# Mutating a nanobody against an NRPS peptidyl-carrier protein

The target was an NRPS peptidyl-carrier protein from Actinomycetes, or possibly one domain of it.

Target sequence: MTDQSRADRTTVVAVVEEIWRDVLDVPSGYEDATFIELNGQSITAVLIVNRIEEELGVVVDIGELFEDPRLDQFIEHVARLSRESLADR

Starting nanobody, numbered sequentially along the chain: EVQLVESGGGTVQPGGSLRLSCEVSGTLIYISSMGWDRQAPGKQRELVATIDRAGRTDYADSVKGRFAISRDKDKNTVYLEMNNLKPEDTAVYYCDVEYWDLDLMEKVHSWGQGTQVTVSS

Predicted starting complex, target first:
């Protein structure tokens, strides 16, 4: 079984949430905050997308973070991209 | 802002090969896609090939099967391998980059100064 077959939605959710919380230093009680509300900036956006690429093999357009998503919205985008990448194989 | 340094142009006989390269540098940039345009005398500039961060490529019909684009992410360098060159490939070739300016949070499109490719007997 390849690492790509392990990139289901459950894995995507867990990895993206870990990256988001780590890079943005998310305080307790801020689970529904948006990227900008968490003081997201260009450098943190780069860190997030680079780690996602490294850990999940998913290439995310950095502009998705500049649209100021909540974590749940951003996870949905990454999961959709992950499915599209596997389908193109 | 970015700097684009193109190289690899020249004169070659029909059927010959050339390899173009373009090194992209700059501070606070995030490159989305890289590619090559060309413009022959008296003609409009046309897209030749592109490659995005995922490695997805697209080619003009006139060069499919003869040209190959690739990139080196470590160096922010894009290459165009041109094989089986024909006189109609004679043009100025421009490096073409699309990137995010991280300071301005804006998507920007920039072109190089161009490198001449001449295919003549």
């Amino acid at each position: 079984m390849t690492d790509q077959s392990r990139a289901d939605r459950t894995t995507v959710v867990a990895v993206v949430e870990e990256i988001w919380r780590d890079v943005l230093d998310v305080p307790s009680g801020y689970e529904d905050a948006t990227f900008i509300e968490l003081n997201g900036q260009s450098i943190t956006a780069v860190l997030i997308v680079n780690r996602i690429e490294e850990e999940l093999g998913v290439v995310v357009d950095i502009g998705e973070l500049f649209e100021d998503p909540r974590l749940d919205q951003f996870i949905e985008h990454v999961a959709r991209l992950s499915r599209e990448s596997l389908a193109d194989r | 802002e970015v700097q684009l340094v193109e190289s690899g142009g020249g004169t070659v006989q029909p059927g010959g090969s050339l390899r173009l390269s373009c090194e992209v540098s700059g501070t606070l940039i995030y490159i989305s896609s890289m590619g090559w345009d060309r413009q022959a005398p008296g003609k409009q500039r046309e897209l030749v090939a592109t490659i995005d961060r995922a490695g997805r490529t697209d080619y003009a019909d006139s060069v499919k099967g003869r040209f190959a684009i690739s990139r080196d992410k470590d160096k922010n360098t894009v290459y165009l391998e041109m094989n089986n060159l024909k006189p109609e490939d004679t043009a100025v070739y421009y490096c073409d980059v699309e990137y995010w300016d991280l300071d301005l949070m804006e998507k920007v499109h920039s072109w190089g100064q161009g490198t001449q490719v001449t295919v003549s007997s």

No experiments back the structures or binding outcomes described here; all are computed predictions.

1. The first mutant carried L102->Y in the nanobody's CDR3. The leucine had rested against the target's helical residues S42 and V46, with its backbone hydrogen-bonded to S42. The mutation was predicted to impair binding, so the starting nanobody remained the parent sequence, the best design so far. The mutant could not be placed reliably on the target, perhaps because a rigid phenol ring was a poor fit for the space leucine had filled.

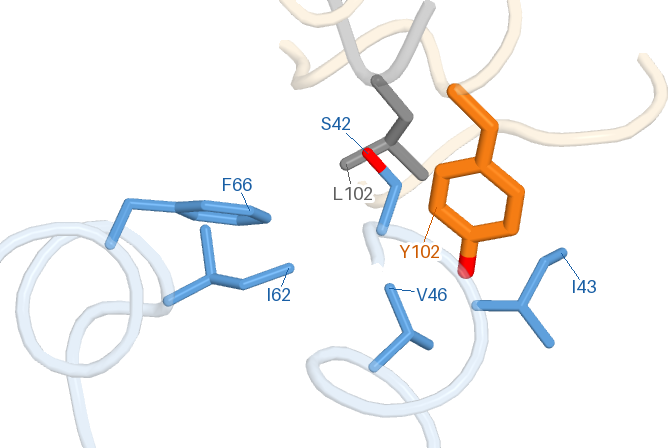
L102->Y near target S42, V46, I62 and F66, with the old side chain in gray, the new one in orange and target residues in blue. The close-ups each come from a single predicted structure, whose polar contacts are dashed; the description keeps to bonds found in a majority of the models.

2. Y30->L replaced a CDR1 tyrosine that lay across a hydrophobic patch formed by the target's V46, V49 and I62. This mutant ranked lower than the parent sequence and was dropped. Its binding orientation was uncertain. Leucine is also hydrophobic, so the patch may have needed the reach or flat face of a ring.

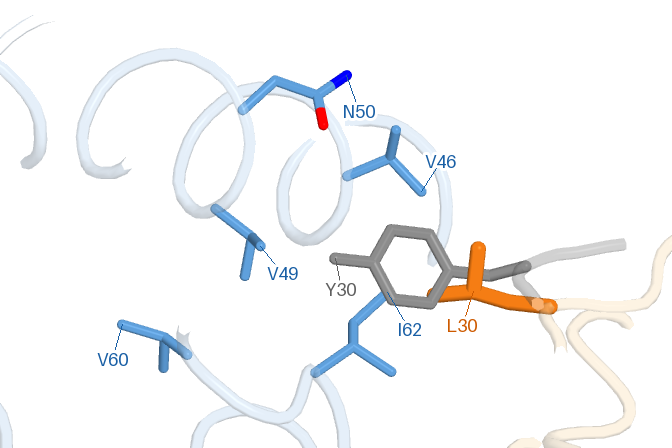
Y30->L beside target V46, V49, N50 and I62.

3. In CDR2, R53->Q changed an arginine that formed a salt bridge with the target's E53. The mutation was predicted to be damaging and was not kept. No dependable arrangement of the complex emerged. Glutamine can make hydrogen bonds, but it is shorter and uncharged, which probably made it a poorer partner for the glutamate.

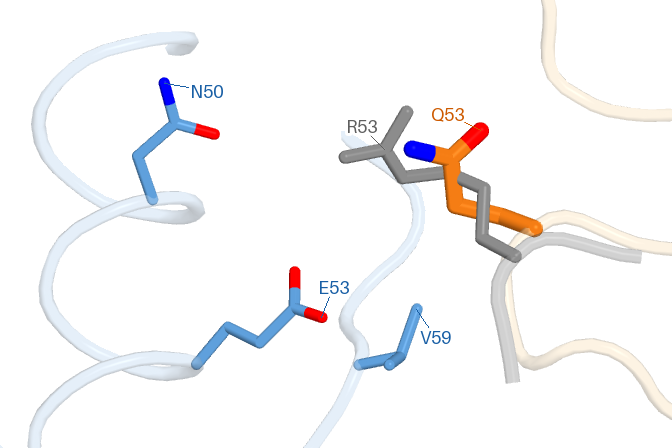
R53->Q with target N50, E53 and V59.

4. Y30->M, A54->M and W100->K altered all three CDRs. Y30 had covered the target's hydrophobic patch, and A54 had touched target V59. W100 had hydrogen-bonded to target D61 while lying against I62, G63 and F66. The mutant was predicted to bind worse, and the parent sequence stood. Its placement was too doubtful to read contacts from. Giving up aromatic rings over a largely nonpolar surface was a plausible cause, though no single mutation could be blamed.

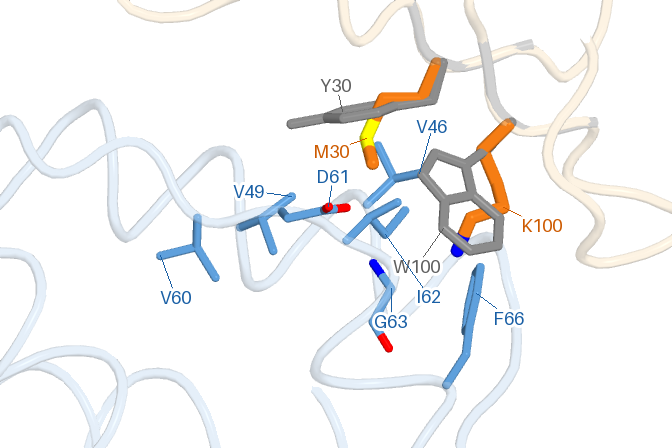
Y30->M and W100->K, with the mutant laid onto the earlier design's pose, near target V46, V49, D61, I62 and F66.

5. The next mutant combined Y30->I, S33->A and M105->F. Y30 had sat on target V46, V49 and I62, S33 in CDR1 had no lasting target contact, and M105 in CDR3 had leaned on target F66. The combination was predicted to destabilize the complex and was discarded. It had no well-defined position on the target. An aliphatic residue at 30 may have been the problem, as in mutant 2, but the other mutations could also have contributed.

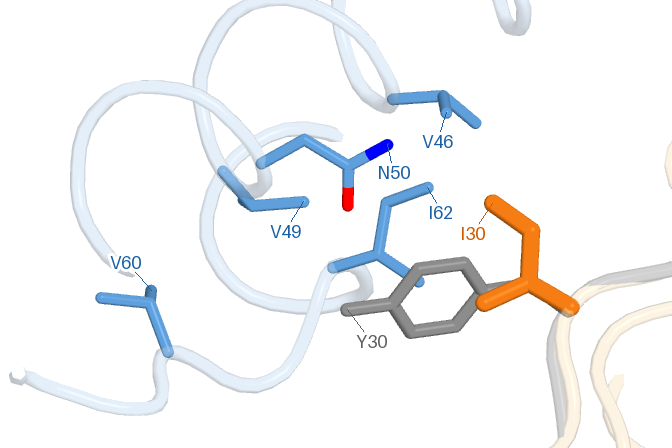
Y30->I, with the mutant laid onto the earlier design's pose, near target V46, V49 and I62.

6. R56->P put proline in place of a CDR2 arginine that made no persistent contact with the target. It was predicted to be tolerated, with no real gain, so the parent sequence was unchanged. The proline only grazed target R89. Losing a charge and restricting the backbone apparently mattered little at this edge of the interface.

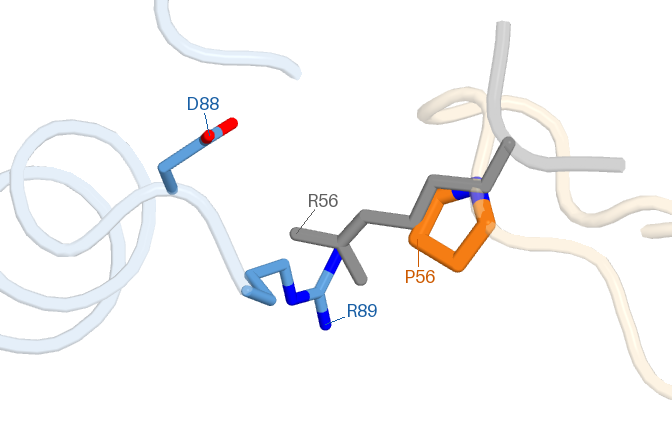
R56->P near target D88 and R89.

7. Y30->W exchanged one aromatic residue for another where the tyrosine had met target V46, V49 and I62. The mutation was predicted to improve binding, and this mutant became the parent sequence. W30 lay against target D61 and I62, and the nanobody's L102 now reached target F66. The salt bridges from nanobody R53 to target E53 and from nanobody K107 to target D61 both disappeared. The broad indole ring may have fitted well enough to outweigh those losses, consistent with a preference for a large aromatic here.

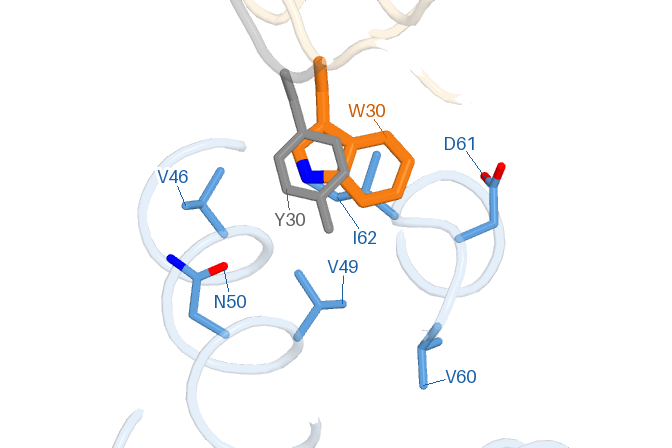
Y30->W among target V46, V49, N50, D61 and I62.

8. R56->K, L104->T and M105->Q were introduced together. R56 had by now been brushing target D88, L104 in CDR3 had no regular target contact, and M105 had rested on target F66. The mutant ranked higher, and all three mutations passed into the parent sequence. Q105 kept the F66 contact and added a hydrogen bond to target S42, while K56 only skimmed D88 and T104 made no stable contact. Glutamine's polar tip offered a plausible explanation, but the gain could only be credited to the set.

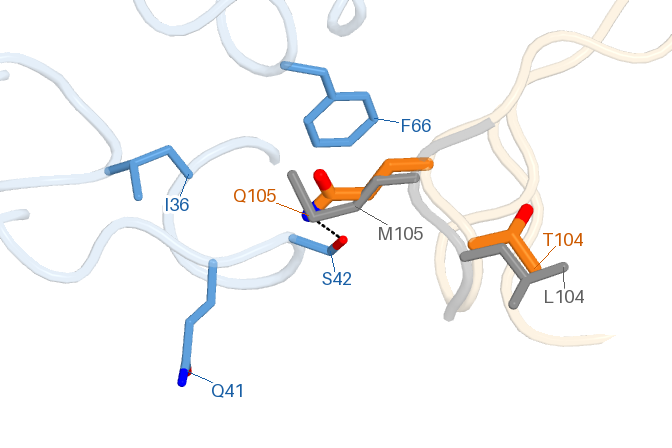
M105->Q and L104->T near target I36, Q41, S42 and F66.

9. A54->L enlarged a CDR2 residue whose methyl group had touched V59 in a target loop. This was predicted to be advantageous and was carried forward. L54 extended along target G57, V58 and V59. Elsewhere, the nanobody's W30 gained contact with target V46, and both W30 and R53 hydrogen-bonded to target N50, although L102 lost touch with target F66. Leucine probably covered loop surface that alanine had left open, and may have helped the neighboring residues settle against the helix.

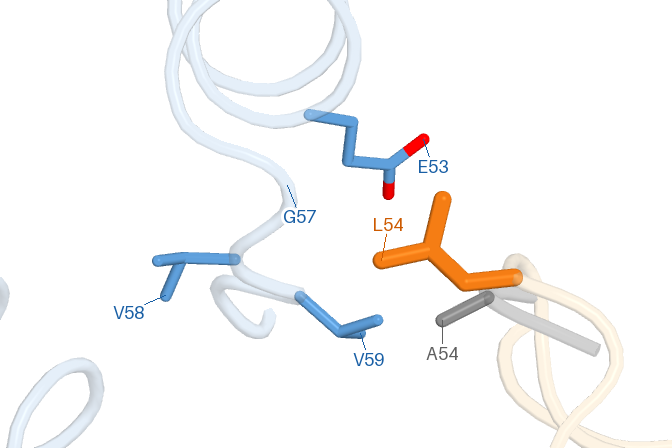
A54->L, with the old binder laid onto the new pose, beside target E53, G57, V58 and V59.

10. This mutant carried W30->R, L54->A and Q105->M. In the parent sequence, W30 touched target V46, V49, D61 and I62 and hydrogen-bonded to N50. L54 lined the target's G57 to V59 stretch, and Q105 linked target S42 and F66. The mutant was predicted to bind much worse and was set aside. R30 retained only N50 and I62, A54 reached only V59, and M105 touched Q41, S42 and F66 without the hydrogen bond. The nanobody's R53 also lost its hydrogen bond to target N50 and its packing against E53, and a salt bridge the parent sequence made between K56 and target D88 vanished. Reduced nonpolar coverage at 30 and 54 likely contributed, though the effects could not be separated.

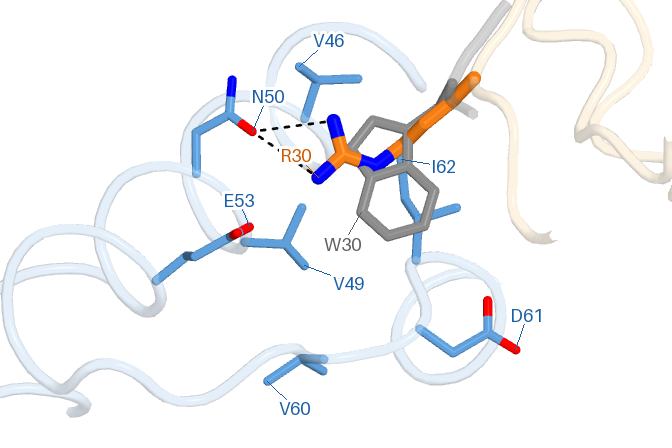
W30->R among target V46, V49, N50, D61 and I62.

11. D52->N, L54->V and L102->F came next. The nanobody's D52, in CDR2, had only marginal contact with target V59, L54 had covered target G57 to V59, and L102 had sat against target S42 and V46. Together they were predicted to impair binding severely, and none was kept. The complex had no trustworthy geometry. A ring at 102 recalled mutant 1, and valine may have been too short at 54, but both remained guesses.

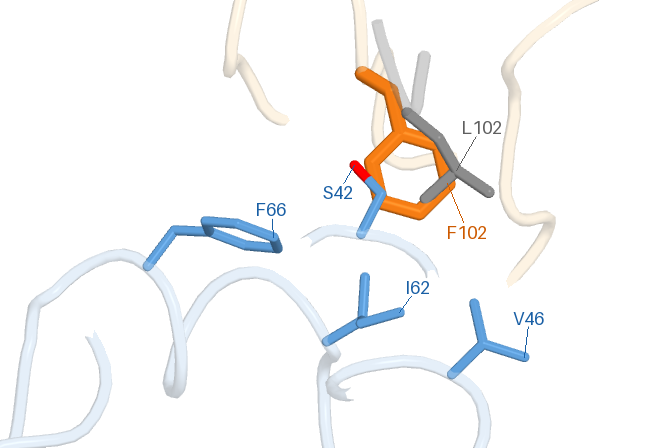
L102->F near target S42, V46, I62 and F66.

12. L102->M was tested alone, replacing the leucine that contacted target S42 and V46 and made a backbone hydrogen bond to S42. It ranked far lower, so leucine stayed. Methionine preserved those interactions and even reached target I62, so the contacts did not explain the drop. Taken with the aromatic replacements, the result suggested that leucine's compact, branched shape mattered more than hydrophobicity alone.

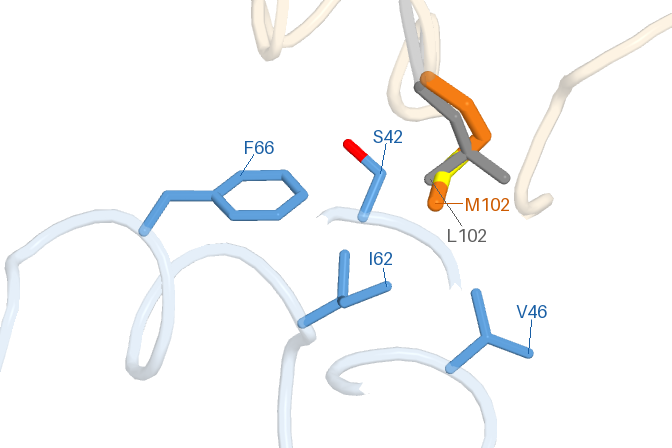
L102->M near target S42, V46, I62 and F66.

13. L54->Y, W100->G and L102->M changed the residues facing, respectively, the target's G57 to V59 stretch, its D61, I62, G63 and F66 surface, and its S42 and V46. The mutant was predicted to destabilize the complex greatly and was rejected. No convincing binding mode was found. Glycine removed the whole indole side chain, which was probably costly, but L102->M had already caused a large drop by itself.

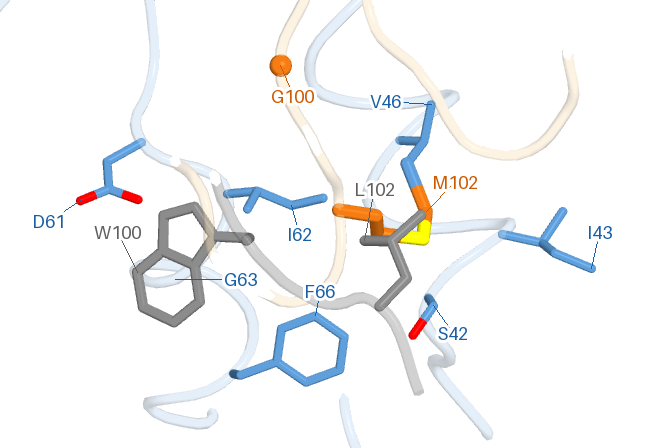
L102->M and W100->G near target S42, V46, D61, I62, G63 and F66.

14. Another mutant joined R53->K, W100->N and Q105->M. In the current parent sequence, R53 again formed a salt bridge with target E53, besides hydrogen-bonding to N50 and touching V59. W100 spanned target D61, I62, G63 and F66, and Q105 engaged target S42 and F66. The set was predicted to be very damaging, leaving the parent sequence in place. Where the mutant would sit was unclear. Lysine lacks arginine's broad hydrogen-bonding head and asparagine lacks tryptophan's nonpolar surface, so several losses may have added up.

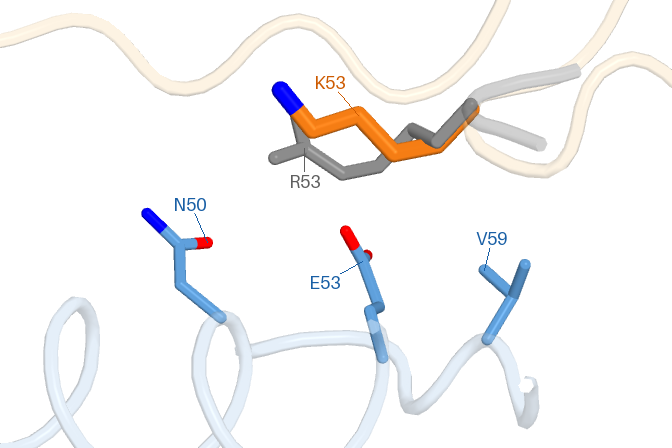
R53->K, with the mutant laid onto the earlier design's pose, near target N50, E53 and V59.

15. H109->R changed a CDR3 histidine that had no sustained contact with the target. Predicted binding was essentially unchanged, and the mutation was not adopted. The arginine found no partner either, presumably because it lay too far from the target for its charge to help.

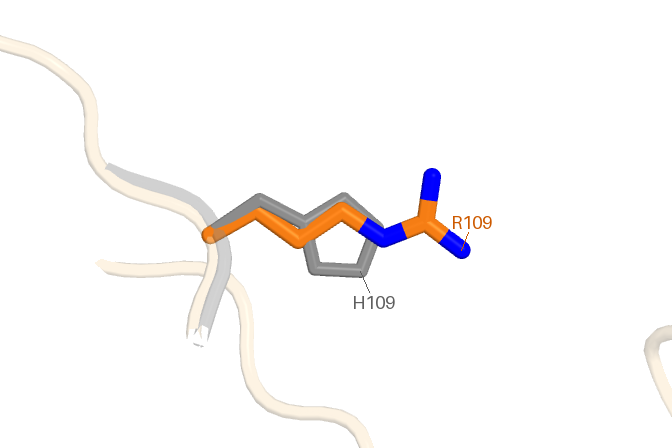
H109->R, with no target residue close enough to be drawn.

16. S33->A, previously part of mutant 5, removed the hydroxyl from a CDR1 serine that did not engage the target. It ranked level with the parent sequence, which was retained. Alanine likewise made no lasting contact. This hinted that the other mutations had driven mutant 5's result, although the parent sequence had changed since then.

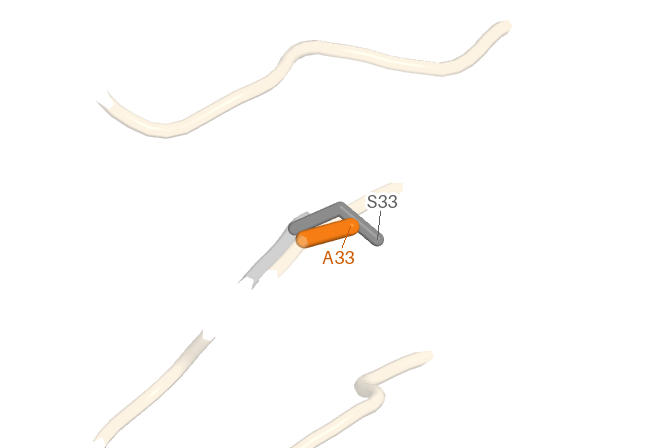
S33->A, with no target residue near enough to be shown.

17. V108->L lengthened a CDR3 side chain that lay outside the interface. The mutation was predicted to be neutral and was left out. Leucine also stayed clear of the target, so its extra carbon probably had nothing there to cover.

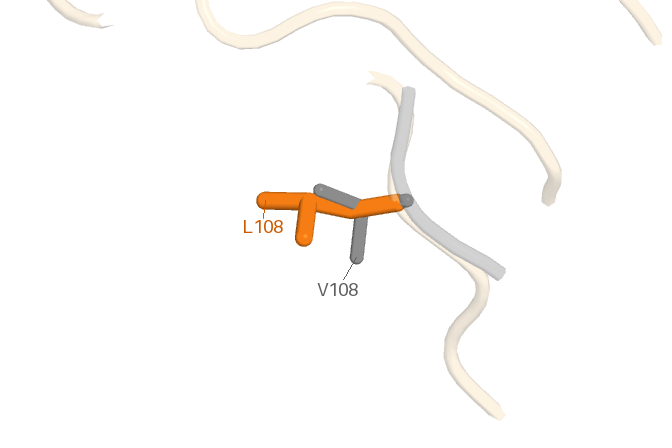
V108->L, with no target residue within drawing range.

The best design overall was mutant 9, carrying Y30->W, A54->L, R56->K, L104->T and M105->Q. It was predicted to bind far better than the starting nanobody, though confidence in its modelled interface was only moderate.

Final nanobody: EVQLVESGGGTVQPGGSLRLSCEVSGTLIWISSMGWDRQAPGKQRELVATIDRLGKTDYADSVKGRFAISRDKDKNTVYLEMNNLKPEDTAVYYCDVEYWDLDTQEKVHSWGQGTQVTVSS

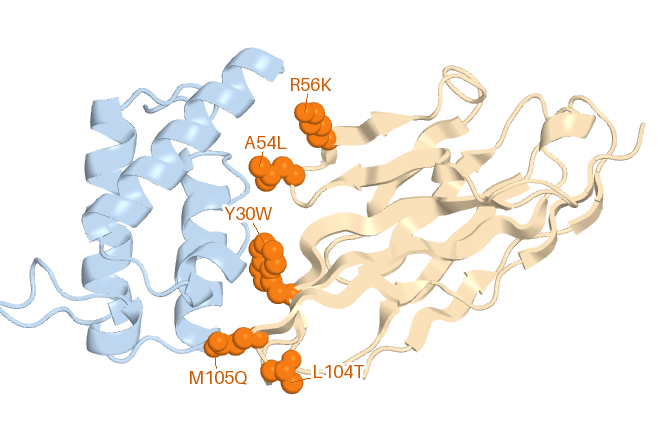
The whole final complex, with the target in pale blue, the nanobody in pale orange and the side chains that differ from the start as orange spheres.

For this target, the predictions favored a closely fitted nonpolar core with polar contacts around it. Nanobody position 30 did best with tryptophan, which covered target V46, V49 and I62 and hydrogen-bonded to N50. Position 54 favored leucine along the target's G57 to V59 loop, and position 102 favored leucine against target S42 and V46. The nanobody's W100 covered target I62, G63 and F66 and hydrogen-bonded to D61. Every mutant lacking it ranked lower, although it was never changed alone.

Around that core, the predictions favored arginine at nanobody position 53, facing target N50 and E53. The final model also had a hydrogen bond from nanobody Q105 to target S42, and salt bridges from nanobody K56 to target D88 and from framework K73 to target E53, none of them tested in isolation. The changes to avoid, by these predictions, were giving up the aromatic ring at 30, removing the charge at 53, shrinking 54 back to alanine, and replacing L102, even with methionine. The substitutions tried at 33, 108 and 109, away from the target, offered no predicted gain.